# Nanobody substitutions against a tail assembly chaperone

The target was a tail assembly chaperone from Alphaproteobacteria.

Target sequence: MSNKVKGKIDFDVDGETYTLQFTANGFCELEAESGLTPGQFLKRLEDRGDEDLSFKDVRLLFWAGLQEHHEDLTQRDAGRLITDIGGIVVALEKLGEAVNLSMPDAPKGGKGKAGKKPAKRTQTGRRSSKAG

Starting nanobody (the binder, numbered sequentially): EVQLVESGGGLVQPGGSLRLSCAASGFFFFFYTMSWVRQAPGKGLEWIGRIESLGSTDYNPSLQSLVTISRDNSKNTLYLQMNSLRAEDTATYYCAREIVSKNTFDYWGQGTTVTVSS

Backbone model:
């Protein structure tokens, strides 16, 4: 039986493609390293807020999400990848997407509640204030 | 299911101030950059600004002296403070969840309407 939930987030660094996907293996590694269940870990990360963010915990979560497809990457490698993709905020976004896709009991996005209006002011052209 | 629900809109006199809220649910709000966007009647969308997960803000230069964006991650809530409101600030105001790597939005609220009129 194939996985019923597939949550792959691909990204490229220096011509190499990396896949972030939380699976049972990645969650087991997270649990082994943190001493917390995945739910407890995510709750701790959320409860710390922006003033007490644990960079170690973000790096560990990112590393755990890489384990299914990139078992040979170290936590230090994951830290370097966080820098290479654009820093901690970019990593948090990718983690949020990957977690939402893989955890049935996590807060999960649907399409029915939010509007689908894309902003014309995505800054692609910076034409005029009227355009955006 | 992702929900973004704006509130705090209403009628306000020119020169007044208003604070809008956006309640987020159905996702881990902490992870996400959030934006405010508005649409005046009969006009296109205008990006107001954004706030990253860790509190750093970036604003539309034409609006930055009039607005302040903040967030409370423990309450899953995004805020927009607007000051010195004018008739041209009459619009529907939306919060939106940003996908920073693609410079786009994947979810929008239904909006709250602000009317600036004497």
């Amino acid at each position: 039986m194939s996985n019923k939930v597939k949550g792959k987030i691909d990204f490229d660094v220096d011509g190499e493609t990396y896949t972030l996907q939380f699976t049972a293996n990645g969650f087991c590694e997270l649990e082994a390293e943190s001493g917390l269940t995945p739910g407890q870990f995510l709750k701790r990360l959320e409860d710390r807020g922006d003033e007490d963010l644990s960079f170690k915990d973000v790096r560990l979560l990112f590393w755990a999400g890489l384990q299914e497809h990139h078992e040979d990457l170290t936590q230090r490698d994951a830290g370097r990848l966080i820098t290479d993709i654009g820093g901690i905020v970019v990593a948090l976004e990718k983690l949020g997407e990957a977690v939402n896709l893989s955890m049935p009991d996590a807060p999960k996005g649907g399409k029915g509640k939010a509007g689908k209006k894309p902003a014309k002011r995505t800054q692609t052209g910076r034409r005029s204030s009227k355009a955006g | 299911e992702v929900q973004l629900v704006e509130s705090g809109g209403g009628l306000v006199q020119p020169g007044g101030s208003l604070r809008l809220s956006c309640a987020a649910s159905g996702f881990f709000f902490f992870f996400y950059t959030m934006s405010w966007v508005r649409q005046a009647p009969g006009k296109g969308l205008e990006w107001i600004g954004r706030i990253e997960s860790l509190g750093s803000t970036d604003y539309n230069p034409s609006l930055q002296s009039l607005v302040t964006i903040s967030r409370d991650n423990s309450k899953n809530t995004l805020y927009l403070q607007m000051n010195s409101l004018r008739a041209e600030d009459t619009a529907t105001y939306y919060c939106a969840r940003e996908i920073v790597s693609k410079n786009t939005f994947d979810y929008w609220g239904q909006g709250t309407t602000v009317t600036v009129s004497s």

All structures and outcomes below were predicted computationally, and none was tested experimentally.

## Positions across the three CDRs

The first step, S53A in CDR2, ranked about level with the starting design, which remained the running best. The serine had only grazed target D50, V89 and L92, and alanine grazed L92 alone. The hydroxyl therefore seemed to contribute little.

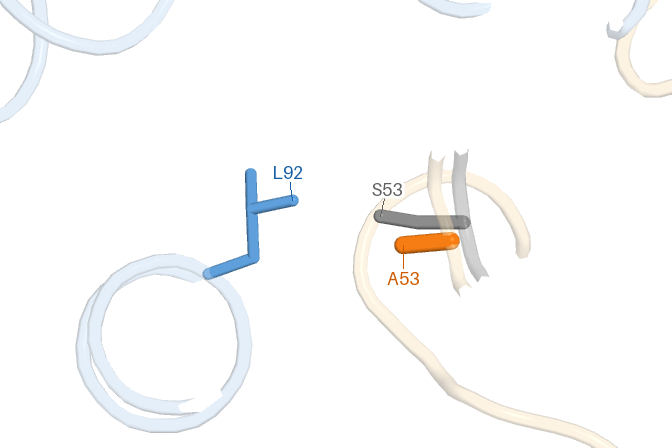
S53A near target L92, with the old binder laid onto the new pose (old side chain gray, new one orange, target residues blue). Dashes in these pictures mark polar contacts in a single prediction; some don't hold up in repeat predictions, and the text doesn't count them.

G26E in CDR1 also left the ranking essentially unchanged and was not kept. Glycine had lain loosely against target P107, K108 and G109. Glutamate brushed target P107 and K111 but formed no salt bridge with the lysine.

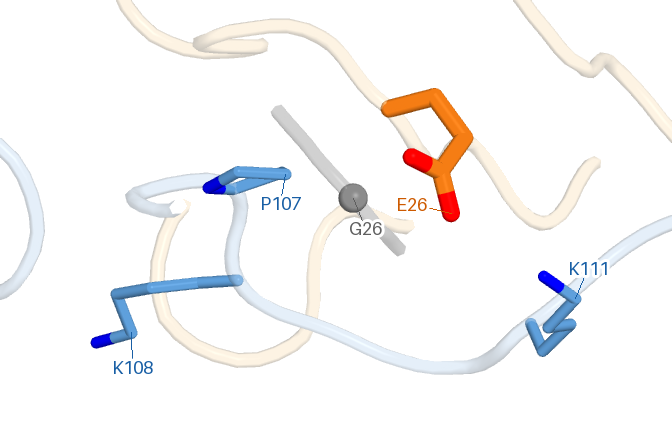
G26E with target P107, K108 and K111.

The CDR3 substitution V100N was predicted to bind worse and was dropped. Valine had rested against target E93 while its backbone hydrogen-bonded to that residue. The variant could not be placed reliably, so a need for valine's nonpolar, branched shape was only an inference.

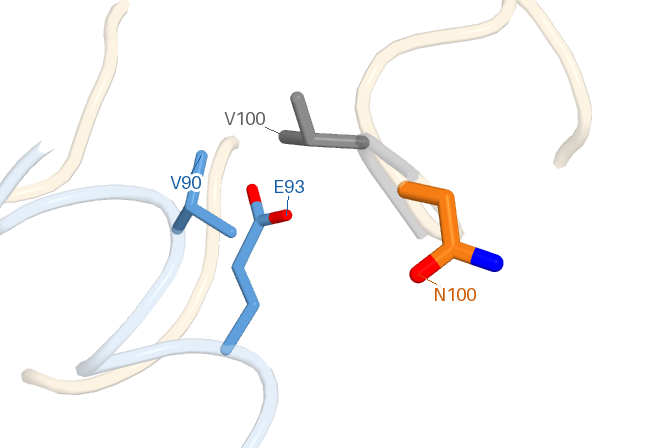
V100N with target V90 and E93.

Y32Q in CDR1 and V100T in CDR3 together scored about the same as the running best and were not retained. Glutamine preserved the tyrosine's hydrogen bond to target N100 but lost its packing against G96 and its bonds to the G96 and E97 backbone. Threonine, shaped much like valine, stayed against target E93 and hydrogen-bonded to it. Binder F27 and F28 also gained contacts with target N100, so gains and losses may have cancelled.

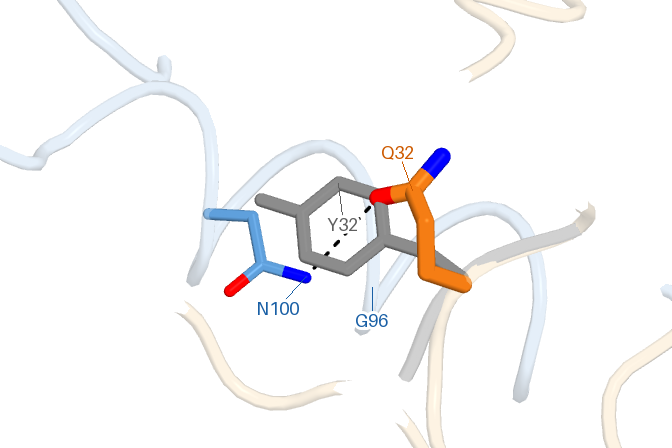
Y32Q with target G96 and N100, the old binder laid onto the new pose.

## Aromatic side chains and their neighbors

Y32F in CDR1 was computed to be favorable and became the running best. Removing the hydroxyl ended the hydrogen bonds to target G96, E97 and N100, leaving the ring against the helix at G96 and E97. Glycine exposes a flat patch of helix that suits a ring, and this packing apparently sufficed. The shifted pose also gave binder S101 another hydrogen bond to target E93.

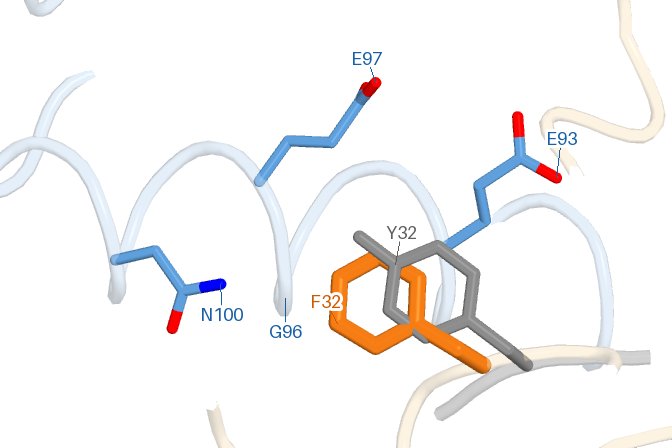
Y32F with target E93, G96, E97 and N100.

The next step combined F30A in CDR1 with L54V in CDR2; the pair ranked higher and was carried forward. Alanine kept contact with target E46 but not L45, and valine with target V89 but not L53 or L92. Meanwhile binder F28 met target E46, binder I99 met target E93, and the backbone of binder S53 bonded to target R48. Smaller side chains may have let the loops settle better, though neither substitution was tested alone.

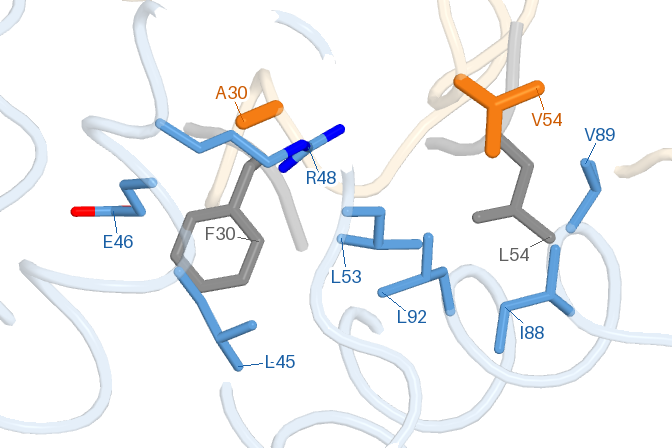
F30A and L54V with target L45, E46, R48, L53, V89 and L92.

With F32Y in CDR1 and F105K in CDR3, the design scored above the running best and replaced it. The restored tyrosine lay against target E93 and G96 and hydrogen-bonded to the E97 backbone. Binder F105 had lacked a stable partner, and lysine only skimmed target Q123. In the new pose, binder V100 reached target V89, and binder D106 no longer sat near the like-charged target E97. That relief may have helped, but the gain could not be assigned to either substitution.

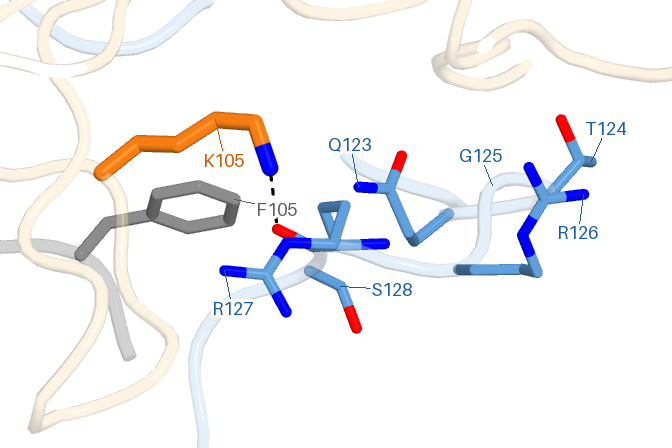
F105K with the target segment from Q123 to S128.

## Residues facing the target helices

A30D in CDR1 with S101N in CDR3 was predicted to bind far worse and was discarded. Aspartate traded alanine's contact with target E46 for a salt bridge to target R48. Serine had packed against target V90 and held E93 through backbone and side-chain hydrogen bonds, whereas asparagine merely brushed target I85 and V90. Losing that hold plausibly outweighed the salt bridge, although the aspartate may have carried its own cost.

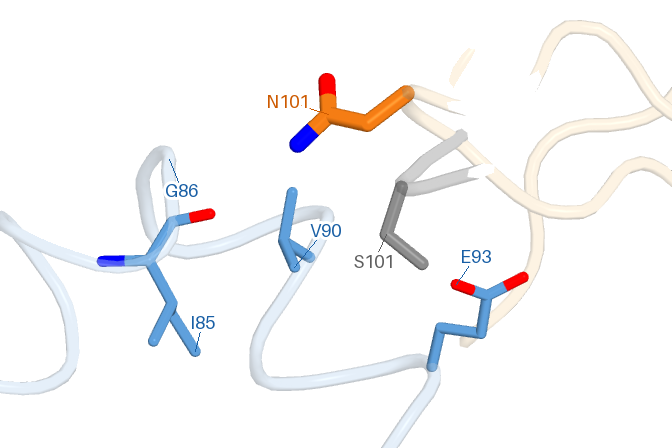
S101N with target I85, G86, V90 and E93.

V100Y in CDR3 ranked lower, so valine stayed. Tyrosine retained the contact with target V89 and the backbone bond to E93, and also reached V90. Binder S101, however, lost its own packing against target V90, suggesting that the ring displaced a useful neighbor.

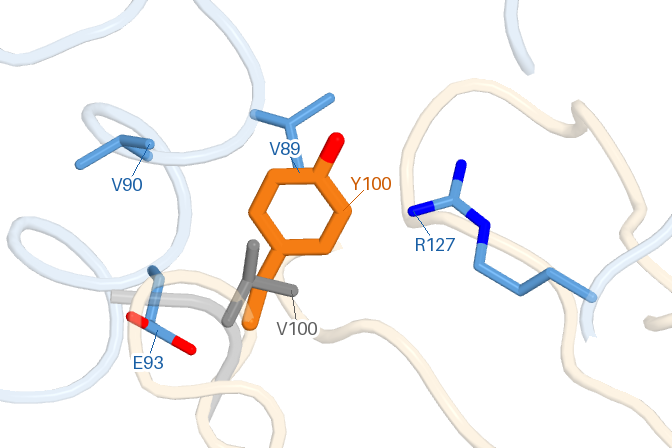
V100Y with target V89, V90, E93 and R127.

Pairing Y32D in CDR1 with I99H in CDR3 was computed to be strongly unfavorable, and neither was kept. Histidine made fuller contact with target E93 than isoleucine had and hydrogen-bonded to E97. Aspartate gave up the ring's contacts with target G96 and E97 and brought a negative charge toward an acidic helix face, a likely penalty. Binder V100 and S101 also lost their packing against target V89 and V90.

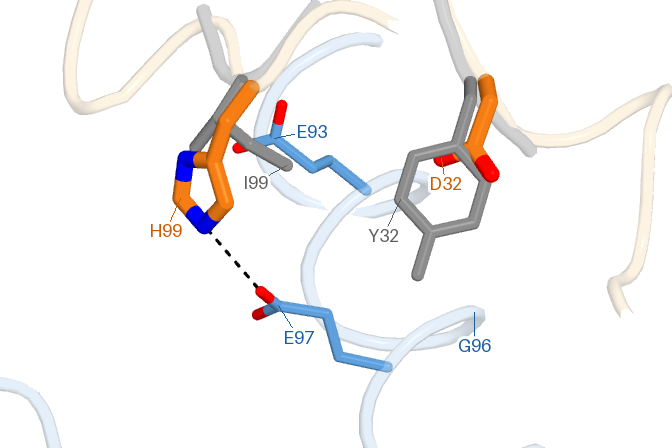
Y32D and I99H with target E93, G96 and E97.

F31N in CDR1 and S53Y in CDR2 scored far below the running best and were set aside. Binder F31 had occupied a hydrophobic pocket formed by target L45, L61, L92, L95 and G96, and the backbone of binder S53 had bonded to target R48. No dependable pose emerged for the variant. Emptying the pocket was a plausible cause, but crowding by the tyrosine could not be excluded.

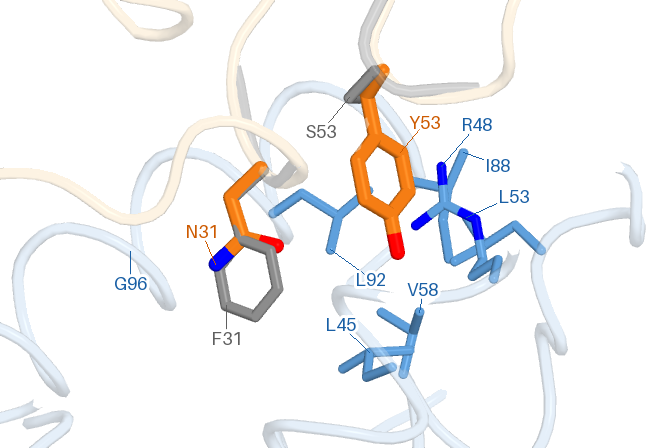
F31N and S53Y laid onto the earlier pose, with target L45, R48, L53, L92 and G96.

Two CDR3 substitutions, S101E and Y107T, were together predicted to bind better and entered the running best. Glutamate kept the contact with target V90 and the backbone bond to E93, and exchanged serine's other hydrogen bond for a salt bridge with target K94. Threonine lost the tyrosine's contact with target A114 and found no lasting replacement. The charge pair was the more evident explanation, though it was not isolated.

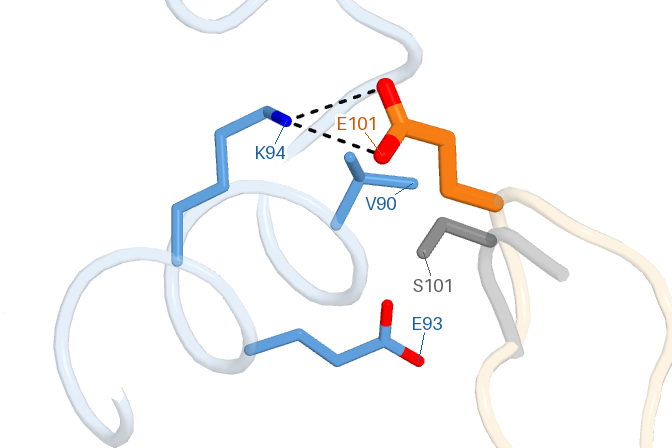
S101E with target V90, E93 and K94.

## The start of CDR1 and the interface rim

F28N in CDR1 ranked far lower and was not adopted. Phenylalanine had lain across target E46, V99 and N100. The variant's placement was uncertain, but a short polar side chain probably could not cover that surface.

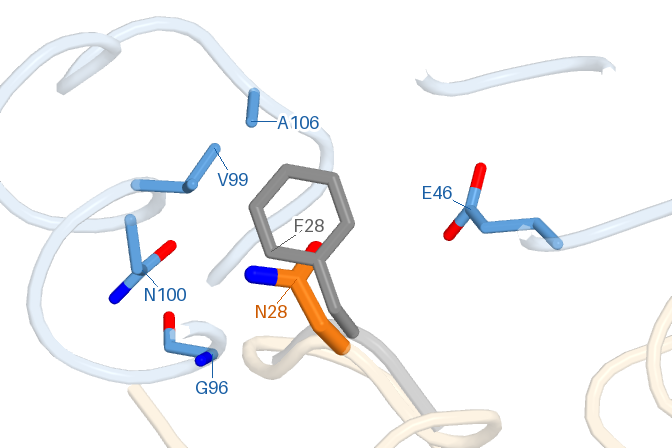
F28N laid onto the earlier pose, with target E46, G96, V99 and N100.

At the same position, F28R scored above the running best and took its place. Arginine packed against target G96 and V99 and formed a salt bridge with E46. Its long aliphatic stem seemed to supply nonpolar contact much as the ring had, which asparagine could not, while its tip added a complementary charge.

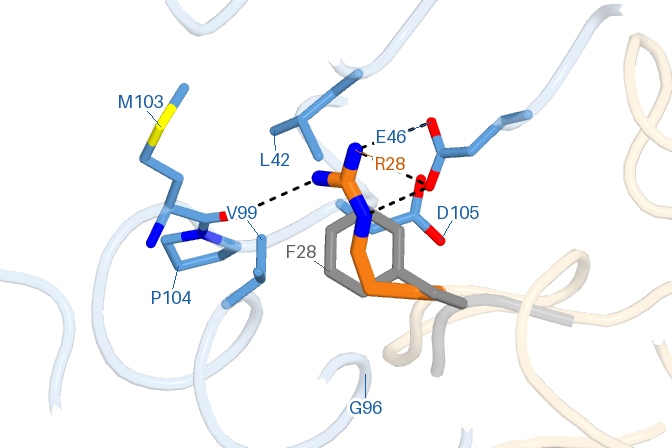
F28R with target L42, E46, G96 and V99.

The combination of F29N in CDR1 and D106Y in CDR3 was computed to be unfavorable and was dropped. Neither position touched the target consistently before or after, so direct contacts did not explain the result. The effect may have been indirect, since the shifted pose separated binder R28 from target G96 and binder V54 from target V89.

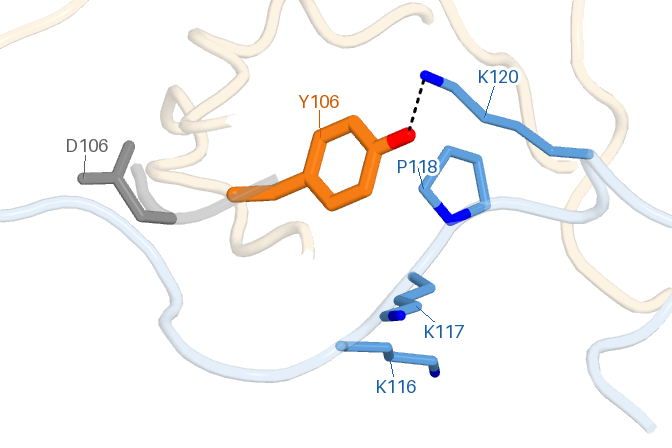
D106Y with target K116, K117, P118 and K120, the old binder laid onto the new pose.

R28N in CDR1 with S53P in CDR2 was predicted to bind much worse and was rejected. Asparagine reduced the salt bridge with target E46 to a hydrogen bond and no longer reached G96 or V99. Proline touched target L92 but lost serine's backbone bond to target R48. The result agreed with the earlier asparagine at position 28, although proline may have contributed.

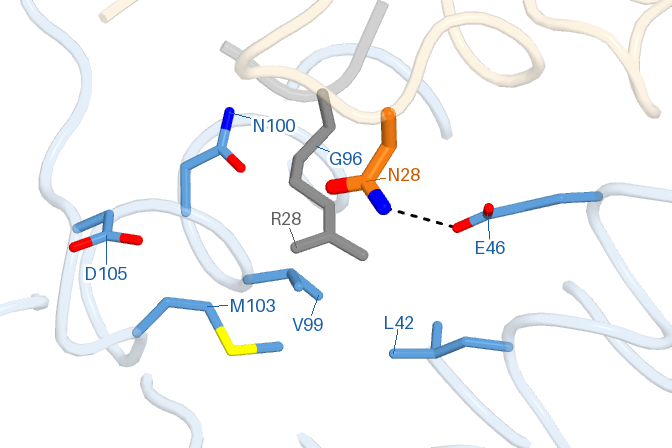
R28N with target L42, E46, G96, V99 and N100.

F27M in CDR1 ranked alongside the running best and was not taken up. Phenylalanine had made only glancing contact with target N100, and methionine did likewise with N100 and D105, as expected of a peripheral position.

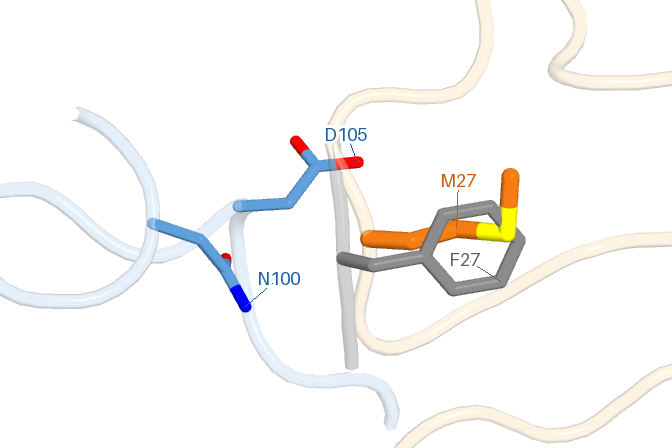
F27M with target N100 and D105.

## The interface as a whole

The overall best design carried F28R, F30A, L54V, S101E, F105K and Y107T, with tyrosine restored at position 32. It ranked far higher than the start, and its interface was predicted with confidence.

Final sequence: EVQLVESGGGLVQPGGSLRLSCAASGFRFAFYTMSWVRQAPGKGLEWIGRIESVGSTDYNPSLQSLVTISRDNSKNTLYLQMNSLRAEDTATYYCAREIVEKNTKDTWGQGTTVTVSS

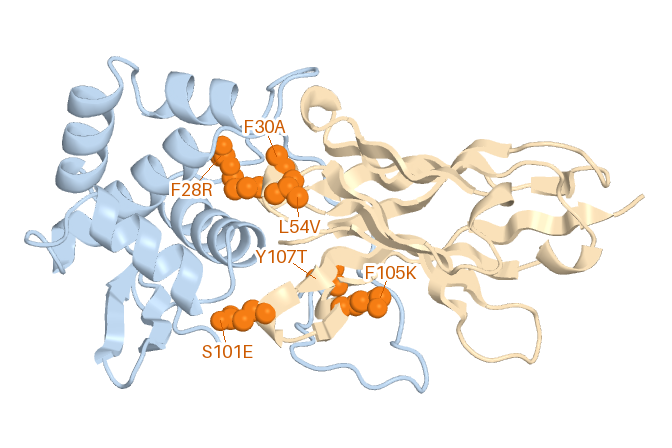
The final complex, with the target pale blue, the binder pale orange and the side chains that differ from the start as orange spheres.

In CDR1, the predictions favored phenylalanine at binder position 31 in the target's leucine-lined pocket and an aromatic ring at 32 over target G96. Position 28 did best with a long side chain reaching target V99, especially arginine, which also paired with target E46. In CDR3, they favored a compact, branched residue at 100, backbone hydrogen bonds from 100 and 101 to target E93, and glutamate at 101 beside target K94. That glutamate and the small residues at binder positions 30 and 54 were supported only by paired substitutions.

The predictions disfavored asparagine at binder position 28 and either asparagine or tyrosine at 100. Paired substitutions also argued against asparagine at 31 or 101 and aspartate at 32. New polar contacts did not rescue variants that gave up the central contacts along the target helix from V89 to V99.